# Tuning an antibody Fv against a LexA DNA-binding domain protein

The target is a LexA repressor DNA-binding domain-containing protein from Chloroflexota.

Target sequence: MSDDNPKNRDRVFEFIVEYKREHDGTAPSIKEIAQSCFLSKSTVKHHLFMLEREKRIRVVGRRAIEVIGGSWDMPDDEG

Starting Fv, numbered sequentially along each chain: VH: DVQLVESGGGLVQPGGSLRLSCTVSGISIRDYSMTWVRQAPGKGLEYIGYISLLGNTNYADSVKGRFTISKDTSKNTVYLQMNSLRAEDTAVYYCARSLFFPTTFSLWGQGTLVTVSS VL: DIQMTQSPSTLSASVGDRVTITCQSSQNLRNGVHVSWYQQKPGKAPKLLIYWGDNLQSGVPSRFSGSGSGTEFTLTISSLQPDDFATYYCAGLGSSLTITFGQGTKLEIK

Backbone model:
């Protein structure tokens, strides 16, 4: 199935990164990911599960997804 | 200040090859998707292709198989390799900083002219 | 494989006029998150005006606005100024993940 290919997982990941950059760190909803990436909601959930297992993201809440290694511009402890 | 500067345009014969460069300053191309767009003289804008943060590429059907986008993050430069050039490839070529979603080309270079003619 | 069809191709208007330019997409783009609008003056690179269908880019005058949903999207200039005579393009991202520009609308002084 075309929706399950690795390029779609990269696209979901890149969308999350770019969305957070443009929205002050707020993560996109599953519906927004599905619409923007032209995927079903179930396929998006699958990719989010795989991204988390791959240690590329961590889902913290409904609109809270951490990008592992991607929030580099934020102060760690000096701020 | 962020700047995108295209170079490498010029006159080339049909069937020839040319490599365009887009040198970026002020931001790292590791953090942004980059897109090539062209405009034939007197005509509208035409999407060529992009390269994503992770290096994934996408191309318009009109150039697929002939054009290749690559990047060198150590030089902060995006390339457009153009092979098997045709007269209809004559255009000003722009690079743009793009967001993978939505279709947002927020910063554009000044363009470089490619003329394909005998 | 999305098509973006702009109308009109040429629009004549006077300073102070309200102007509307329409873009029709061959695919349903729902709330227009995949639609953006650009202004281009001769010899210059395009300039982003509106992104995500209705969001005004920083530095763009508030007389510009975007709207629409489904397959019909519009750019409106509420009170045309001399600086606004230019060519306008919509752009859309379709399910094939390619970007297509509309054919352009040349806005001319009447």
């Amino acid at each position: 199935m075309s929706d399950d290919n690795p390029k779609n997982r990269d696209r979901v990941f890149e969308f999350i990164v770019e969305y957070k950059r443009e929205h002050d760190g707020t993560a996109p909803s599953i519906k927004e990911i599905a619409q923007s990436c032209f995927l079903s909601k179930s396929t998006v959930k699958h990719h989010l599960f795989m991204l988390e297992r791959e240690k590329r993201i961590r889902v913290v809440g409904r609109r809270a997804i951490e990008v592992i290694g991607g929030s580099w511009d934020m102060p760690d402890d000096e701020g | 200040d962020v700047q995108l500067v295209e170079s490498g345009g010029g006159l080339v014969q049909p069937g020839g090859s040319l490599r365009l460069s887009c040198t970026v300053s002020g931001i790292s191309i590791r953090d942004y998707s980059m897109t090539w767009v062209r405009q034939a003289p007197g005509k509208g804008l035409e999407y060529i292709g992009y390269i994503s943060l992770l290096g994934n590429t996408n191309y318009a059907d009109s150039v697929k198989g002939r054009f290749t986008i690559s990047k060198d993050t150590s030089k902060n430069t995006v390339y457009l390799q153009m092979n098997s050039l045709r007269a209809e490839d004559t255009a000003v070529y722009y690079c743009a900083r793009s967001l993978f979603f939505p279709t947002t080309f927020s910063l554009w270079g000044q363009g470089t002219l490619v003329t394909v003619s005998s | 494989d999305i098509q973006m069809t702009q109308s009109p191709s040429t629009l004549s208007a006077s300073v102070g006029d309200r102007v509307t330019i329409t873009c029709q997409s061959s695919q349903n783009l729902r709330n227009g998150v995949h639609v953006s609008w650009y202004q281009q003056k001769p010899g210059k690179a395009p300039k982003l005006l509106i992104y995500w269908g209705d969001n005004l880019q920083s530095g763009v005058p508030s007389r510009f606005s975007g709207s629409g949903s489904g397959t019909e999207f519009t750019l409106t200039i509420s009170s045309l100024q001399p600086d606004d005579f230019a060519t306008y393009y919509c752009a859309g991202l379709g399910s094939s993940l390619t970007i297509t520009f509309g054919q352009g609308t040349k806005l001319e002084i009447k």

All structures and binding effects here are predictions from computer-modelled interfaces, not measurements.

## Heavy-chain loops at target E14 and E18

Is the heavy-chain F101G variant predicted to bind the target more strongly than the starting design? No, it appears to bind far more weakly. In CDR-H3, F101 makes a backbone hydrogen bond to target E18, and with glycine the complex has no reliable pose. Glycine retains the backbone atoms, so the likely cost is lost bulk or added loop flexibility.

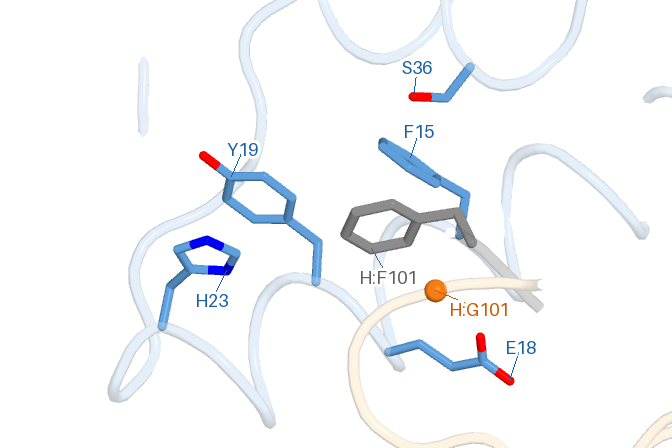
Heavy-chain F101G is laid onto the earlier pose, with the old side chain gray, the new residue orange and target residues, including F15 and E18, blue. Only one of the repeated predictions is pictured each time, with dashes for its possible hydrogen bonds; a bond that most other predictions lack is treated as absent in the text.

If heavy-chain L53K were made, would you predict a stronger or weaker binder? Much weaker. This CDR-H2 leucine rests against target E14. Lysine might seem a natural partner for glutamate, yet the variant cannot be placed with confidence. Leucine probably supplies a fit against the carbon portion of E14 that a flexible, charged side chain cannot replace.

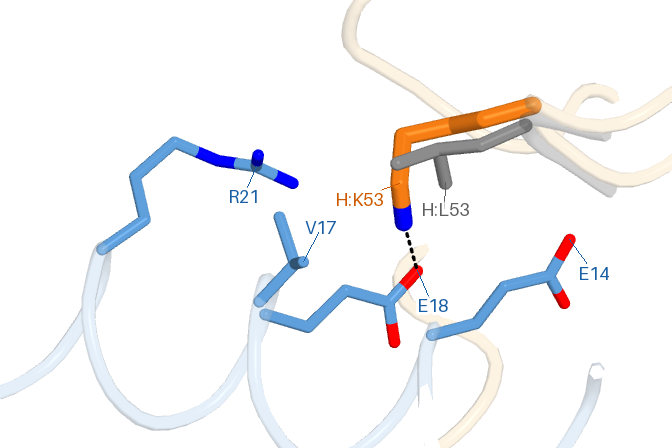
Heavy-chain L53K is shown with target E14, V17, E18 and R21.

## CDR-L3 and the heavy chain around target R11

Does light-chain L97F bring about stronger predicted binding? Yes, it does. In CDR-L3, leucine touches target R11 and F38; phenylalanine keeps both contacts and also reaches C37. The broad ring plausibly covers this patch better, since it can lie against both arginine and another aromatic ring. This variant becomes the parent, the design on which new substitutions are made and against which they are judged.

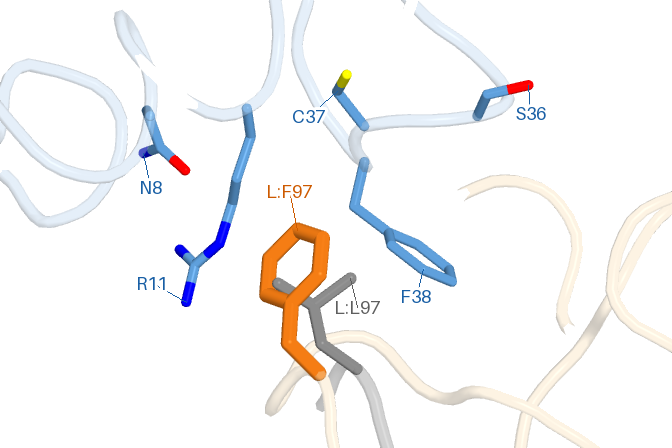
Light-chain L97F is shown with target R11, C37 and F38.

Would you expect heavy-chain F101G to loosen this new parent's hold? Yes, the predicted hold loosens greatly. Here F101 lies against target R11 and F15 besides bonding to E18 through its backbone, and glycine again leaves no dependable pose. The improved light chain does not make up for the missing side chain.

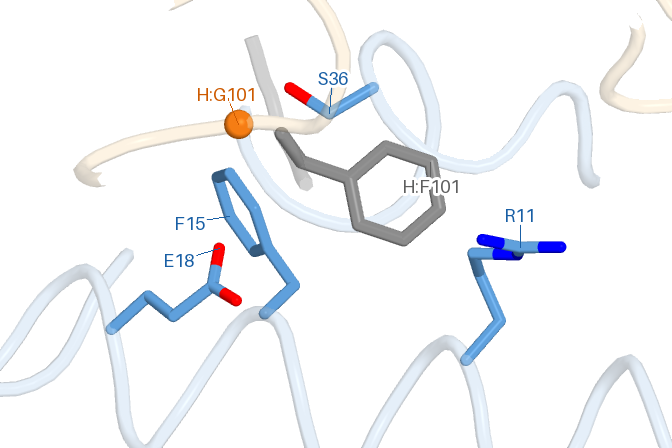
Heavy-chain F101G appears beside target R11, F15, E18 and S36.

True or false: heavy-chain L54H would outperform the parent? False, it is predicted to bind far worse. In CDR-H2, L54 nestles against target D10, F13 and E14, with a backbone hydrogen bond to E14. The histidine variant has no trustworthy pose, suggesting that a polar ring is a poor substitute for leucine's branched hydrocarbon.

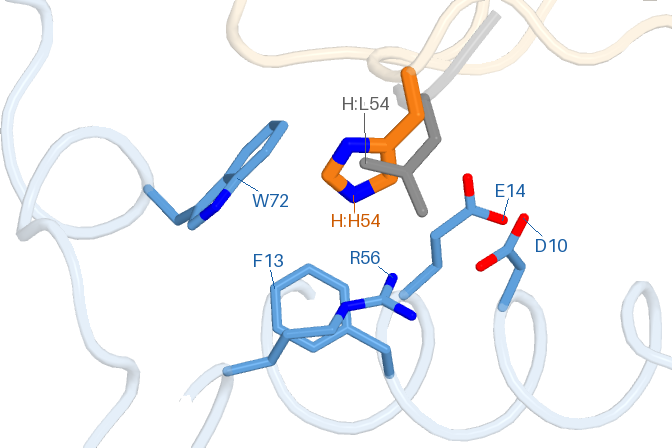
Heavy-chain L54H is laid onto the parent's pose near target D10, F13 and E14.

Is it correct to say that light-chain F97K outperforms the parent? No, its predicted binding is weaker. Lysine still touches target R11 and adds a hydrogen bond to N8, but it gives up C37 and F38 and brings a positive charge close to that of R11. Lost packing and repulsion probably outweigh the new bond.

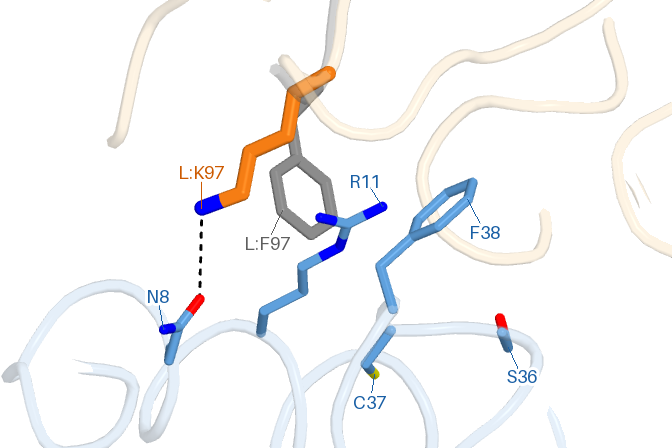
Light-chain F97K is shown with target N8, R11, C37 and F38.

## CDR-H2 and CDR-H1 at target F13 and R21

Is heavy-chain L54Y predicted to strengthen binding? No, the variant appears to bind far more weakly. Leucine's fit against target D10, F13 and E14 gives way to an uncertain pose. With both histidine and tyrosine faring badly, this site seems to prefer a compact aliphatic side chain to a ring bearing polar atoms.

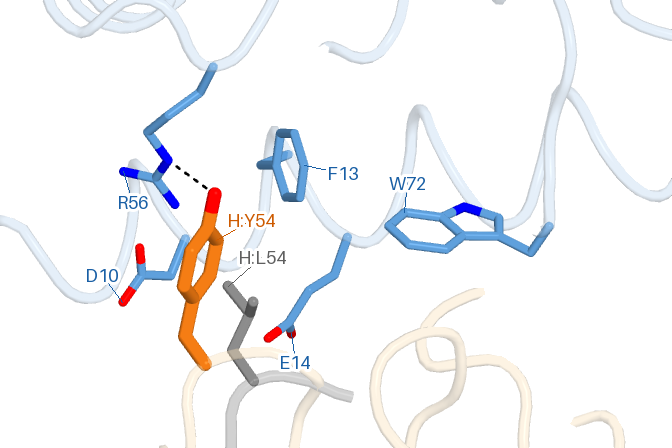
Heavy-chain L54Y appears with target D10, F13, E14, R56 and W72.

With heavy-chain Y32I, would you call the result a stronger or weaker binder? Neither; it is predicted to be comparable. The CDR-H1 tyrosine leans on target R21, whereas isoleucine makes no lasting contact, and heavy-chain R97 now sits near the like-charged R21. Both changes look unfavorable, so the contacts do not explain the tie. The parent keeps tyrosine.

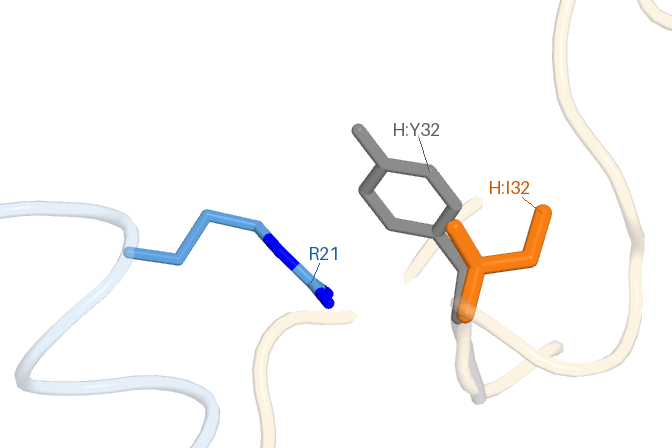
Heavy-chain Y32I is shown with target R21.

## CDR-L3 and CDR-H3 around target C37 and F38

Does light-chain S95P/I99V bring about stronger binding than the parent's? Yes, stronger binding is predicted. In CDR-L3, proline meets target F38 as serine did, while position 99 has no stable contact before or after. Heavy-chain F101 gains target C37 but loses its backbone bond to E18, and heavy-chain L99 leaves target E22. Proline may stiffen the loop and offer F38 a nonpolar face, but this round cannot separate the two substitutions. Both are carried forward.

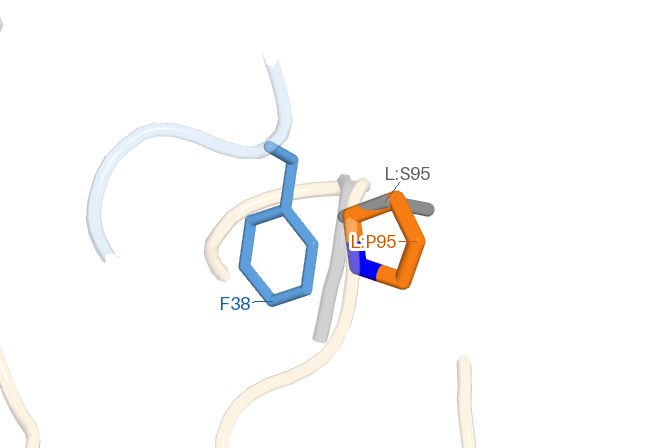
Light-chain S95P is shown with target F38.

Would you expect heavy-chain F101L to loosen the hold? No, the modelled hold is about the same. Leucine keeps target R11 and C37, drops F15 and S36, and restores the backbone bond to E18. Elsewhere, heavy-chain T57 loses its backbone bond to target K7, and light-chain W52 leaves target H23. An aromatic ring therefore seems optional at position 101, although the parent retains it.

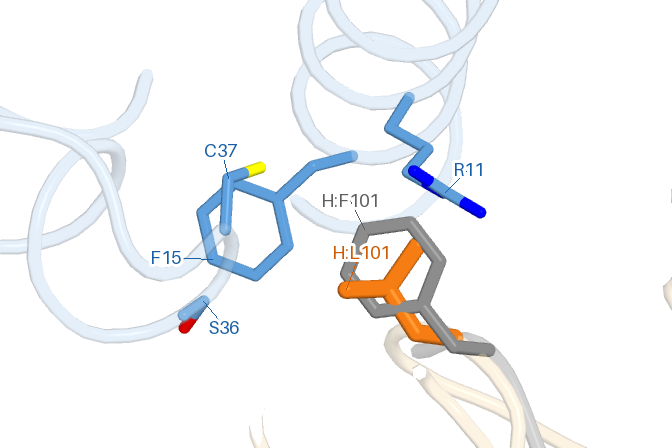
Heavy-chain F101L appears among target R11, F15, S36 and C37.

True or false: heavy-chain F101Q would outperform the parent? False, the two are predicted to tie. Glutamine trades the ring's packing for a hydrogen bond to the backbone of target R11, while light-chain H34 shifts its bond from the backbone of target S36 to that of Q35. A neutral polar side chain can apparently compensate for the lost packing, but it is not adopted.

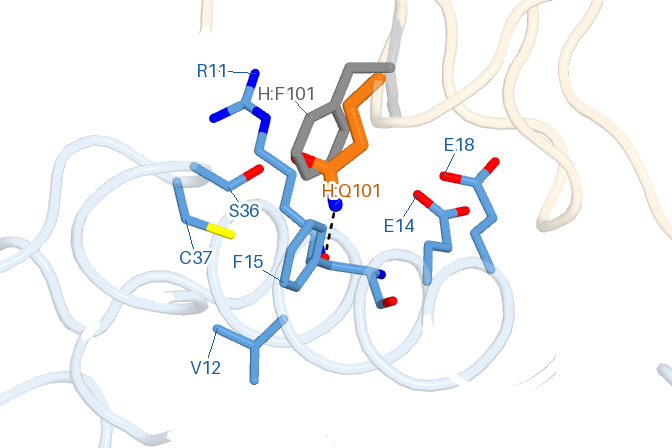
Heavy-chain F101Q is shown with target R11, E14, F15 and E18.

Is it correct to say that light-chain G94F outperforms the parent? No, predicted binding is on par. Either residue only grazes target F38 from CDR-L3, so the added ring seems to find little to grip. Heavy-chain L99 regains target E22, while heavy-chain T57 loses its backbone bond to target K7. Glycine stays.

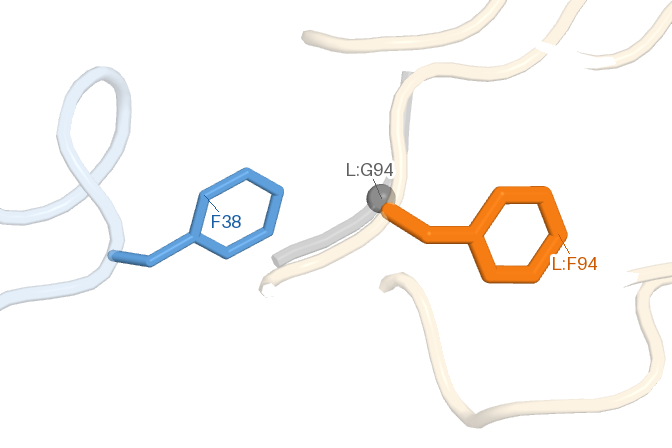
Light-chain G94F appears beside target F38.

## Heavy-chain loops and their light-chain neighbors

Is the heavy-chain S33R/S52K variant predicted to bind more strongly? No, it appears to bind far more weakly. In the parent, S33 of CDR-H1 brushes target E18, and S52 of CDR-H2 hydrogen-bonds to target E14. The variant has no convincing pose despite the complementary charges. Long side chains may not fit where serines did, though either substitution could be responsible.

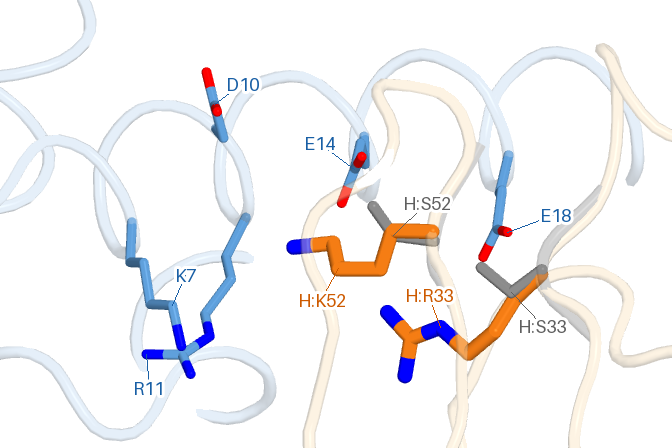
Heavy-chain S33R/S52K is laid onto the parent's pose near target D10, R11, E14 and E18.

If heavy-chain T104V were made, would you predict a stronger or weaker binder? Stronger. Neither residue at this CDR-H3 position makes a persistent target contact. Elsewhere, light-chain R30 comes to rest on target Q35, light-chain W52 exchanges target H23 for F15, and heavy-chain F101 leaves target S36. Replacing a hydroxyl with a methyl may act indirectly, by changing how the loops settle together. This variant becomes the parent.

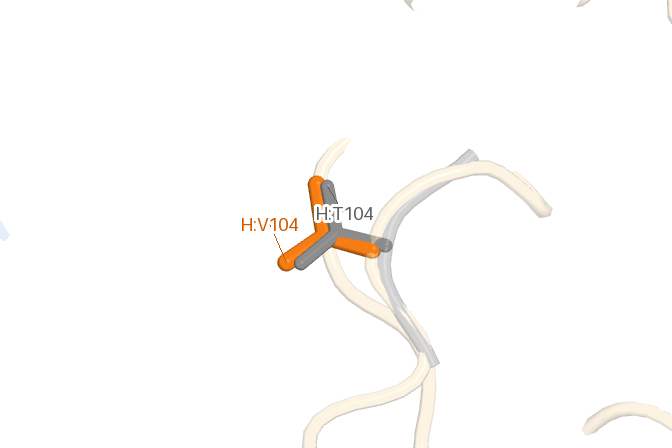
Heavy-chain T104V is shown with no target residue near enough to draw.

Does heavy-chain F100N/light-chain R30Q bring about stronger binding? No, predicted binding weakens sharply. In CDR-H3, F100 spans target F15, E18, Y19 and E22, whereas asparagine keeps only the packing and backbone bond with E18. In CDR-L1, glutamine preserves the contact with target Q35 and adds a hydrogen bond, while light-chain W52 loses target F15. Removal of the ring is the likelier cause, but neither substitution is tested alone.

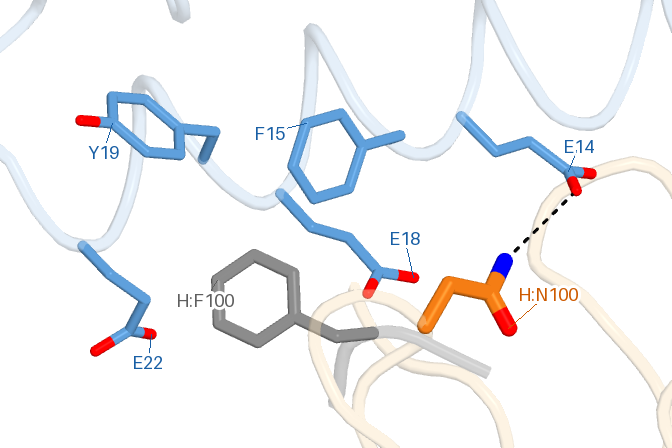
Heavy-chain F100N is shown with target F15, E18, Y19 and E22.

Would you expect heavy-chain F101D to loosen the hold? Yes, the computed hold loosens greatly. Phenylalanine lies against target R11, F15 and C37, but aspartate finds no stable partner, even in R11. Heavy-chain L53 also leaves target E18, and light-chain H34 switches from the backbone of target S36 to that of Q35. Since leucine and glutamine are tolerated, the trouble is plausibly a short, negative side chain near target E18.

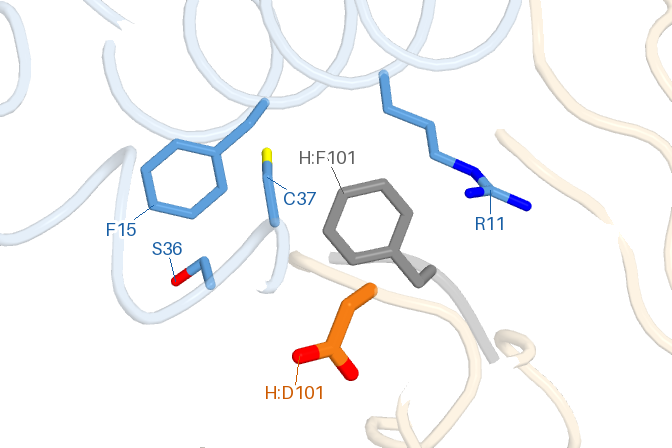
Heavy-chain F101D appears among target R11, F15, S36 and C37.

True or false: light-chain D54S would outperform the parent? False, the prediction is a tie. Neither aspartate nor serine at this CDR-L2 position engages the target consistently, which probably explains why removing the charge matters so little. The parent is unchanged.

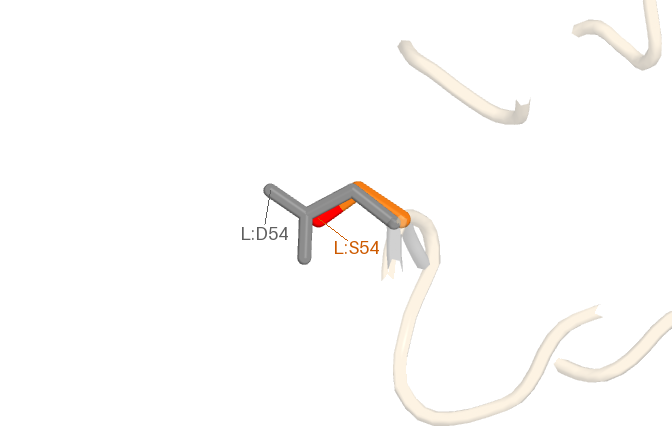
Light-chain D54S is shown with no target residue within drawing distance.

Is it correct to say that heavy-chain F101E/light-chain G94I outperforms the parent? No, it is predicted to bind far worse. In the parent, F101 contacts target R11, F15 and C37 and G94 skims target F38; the variant cannot be positioned reliably. The aspartate result and the tolerance of phenylalanine at light-chain 94 cast suspicion on the negative charge, although isoleucine may contribute.

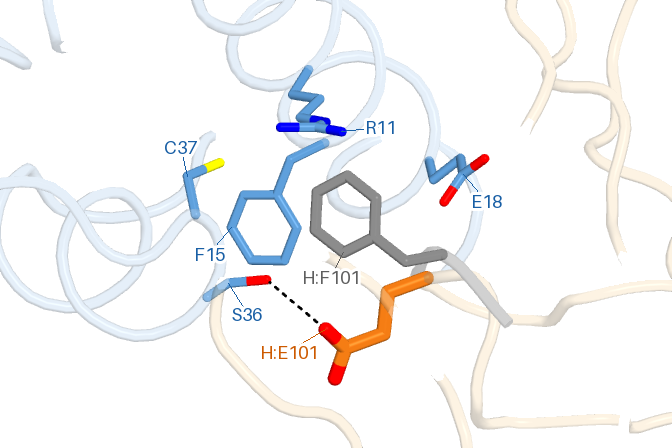
Heavy-chain F101E is shown with target R11, F15, E18 and C37.

## The whole interface

The best design combines heavy-chain T104V with light-chain S95P/L97F/I99V. It is predicted to bind far better than the starting Fv, and its interface is modelled with moderate confidence.

Its sequence: VH: DVQLVESGGGLVQPGGSLRLSCTVSGISIRDYSMTWVRQAPGKGLEYIGYISLLGNTNYADSVKGRFTISKDTSKNTVYLQMNSLRAEDTAVYYCARSLFFPTVFSLWGQGTLVTVSS VL: DIQMTQSPSTLSASVGDRVTITCQSSQNLRNGVHVSWYQQKPGKAPKLLIYWGDNLQSGVPSRFSGSGSGTEFTLTISSLQPDDFATYYCAGLGPSFTVTFGQGTKLEIK

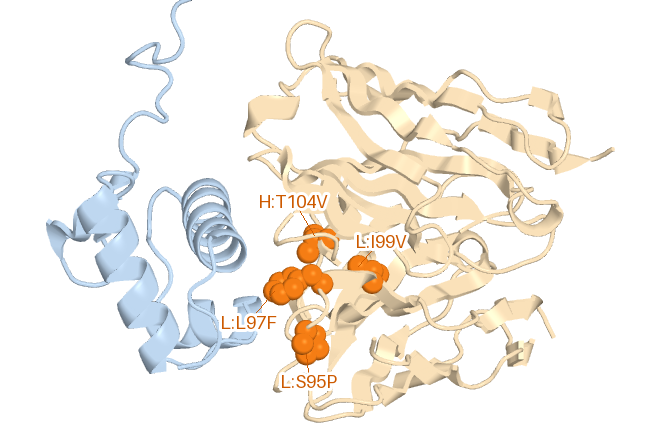
The whole final complex shows the target in pale blue, the binder in pale orange and the side chains that differ from the start as orange spheres.

On the heavy chain, the predictions favor leucines at 53 and 54 against the target helix running from D10 to E18, flanked by small polar S52 and N56, which bond to target E14 and D10. They favor keeping the ring of F100 across target F15, E18, Y19 and E22, though the evidence comes from a paired substitution. Position 101 appears to need an uncharged side chain of some size, with phenylalanine, leucine and glutamine comparable. Away from direct contact, valine is preferred to threonine at 104.

On the light chain, the predictions favor phenylalanine at 97 against target R11, C37 and F38, and proline at 95 beside F38, tested only together with valine at 99. Light-chain R30, V33 and H34 cover target Q35 and S36, and W52 meets target F15.

The predictions argue against glycine or acidic residues at heavy-chain 101, histidine or tyrosine at heavy-chain 54, and lysine beside target R11. They also disfavor the long basic side chains tried opposite target E14 and E18: although this surface carries many charges, it appears to reward close, largely nonpolar packing more than added opposite charge.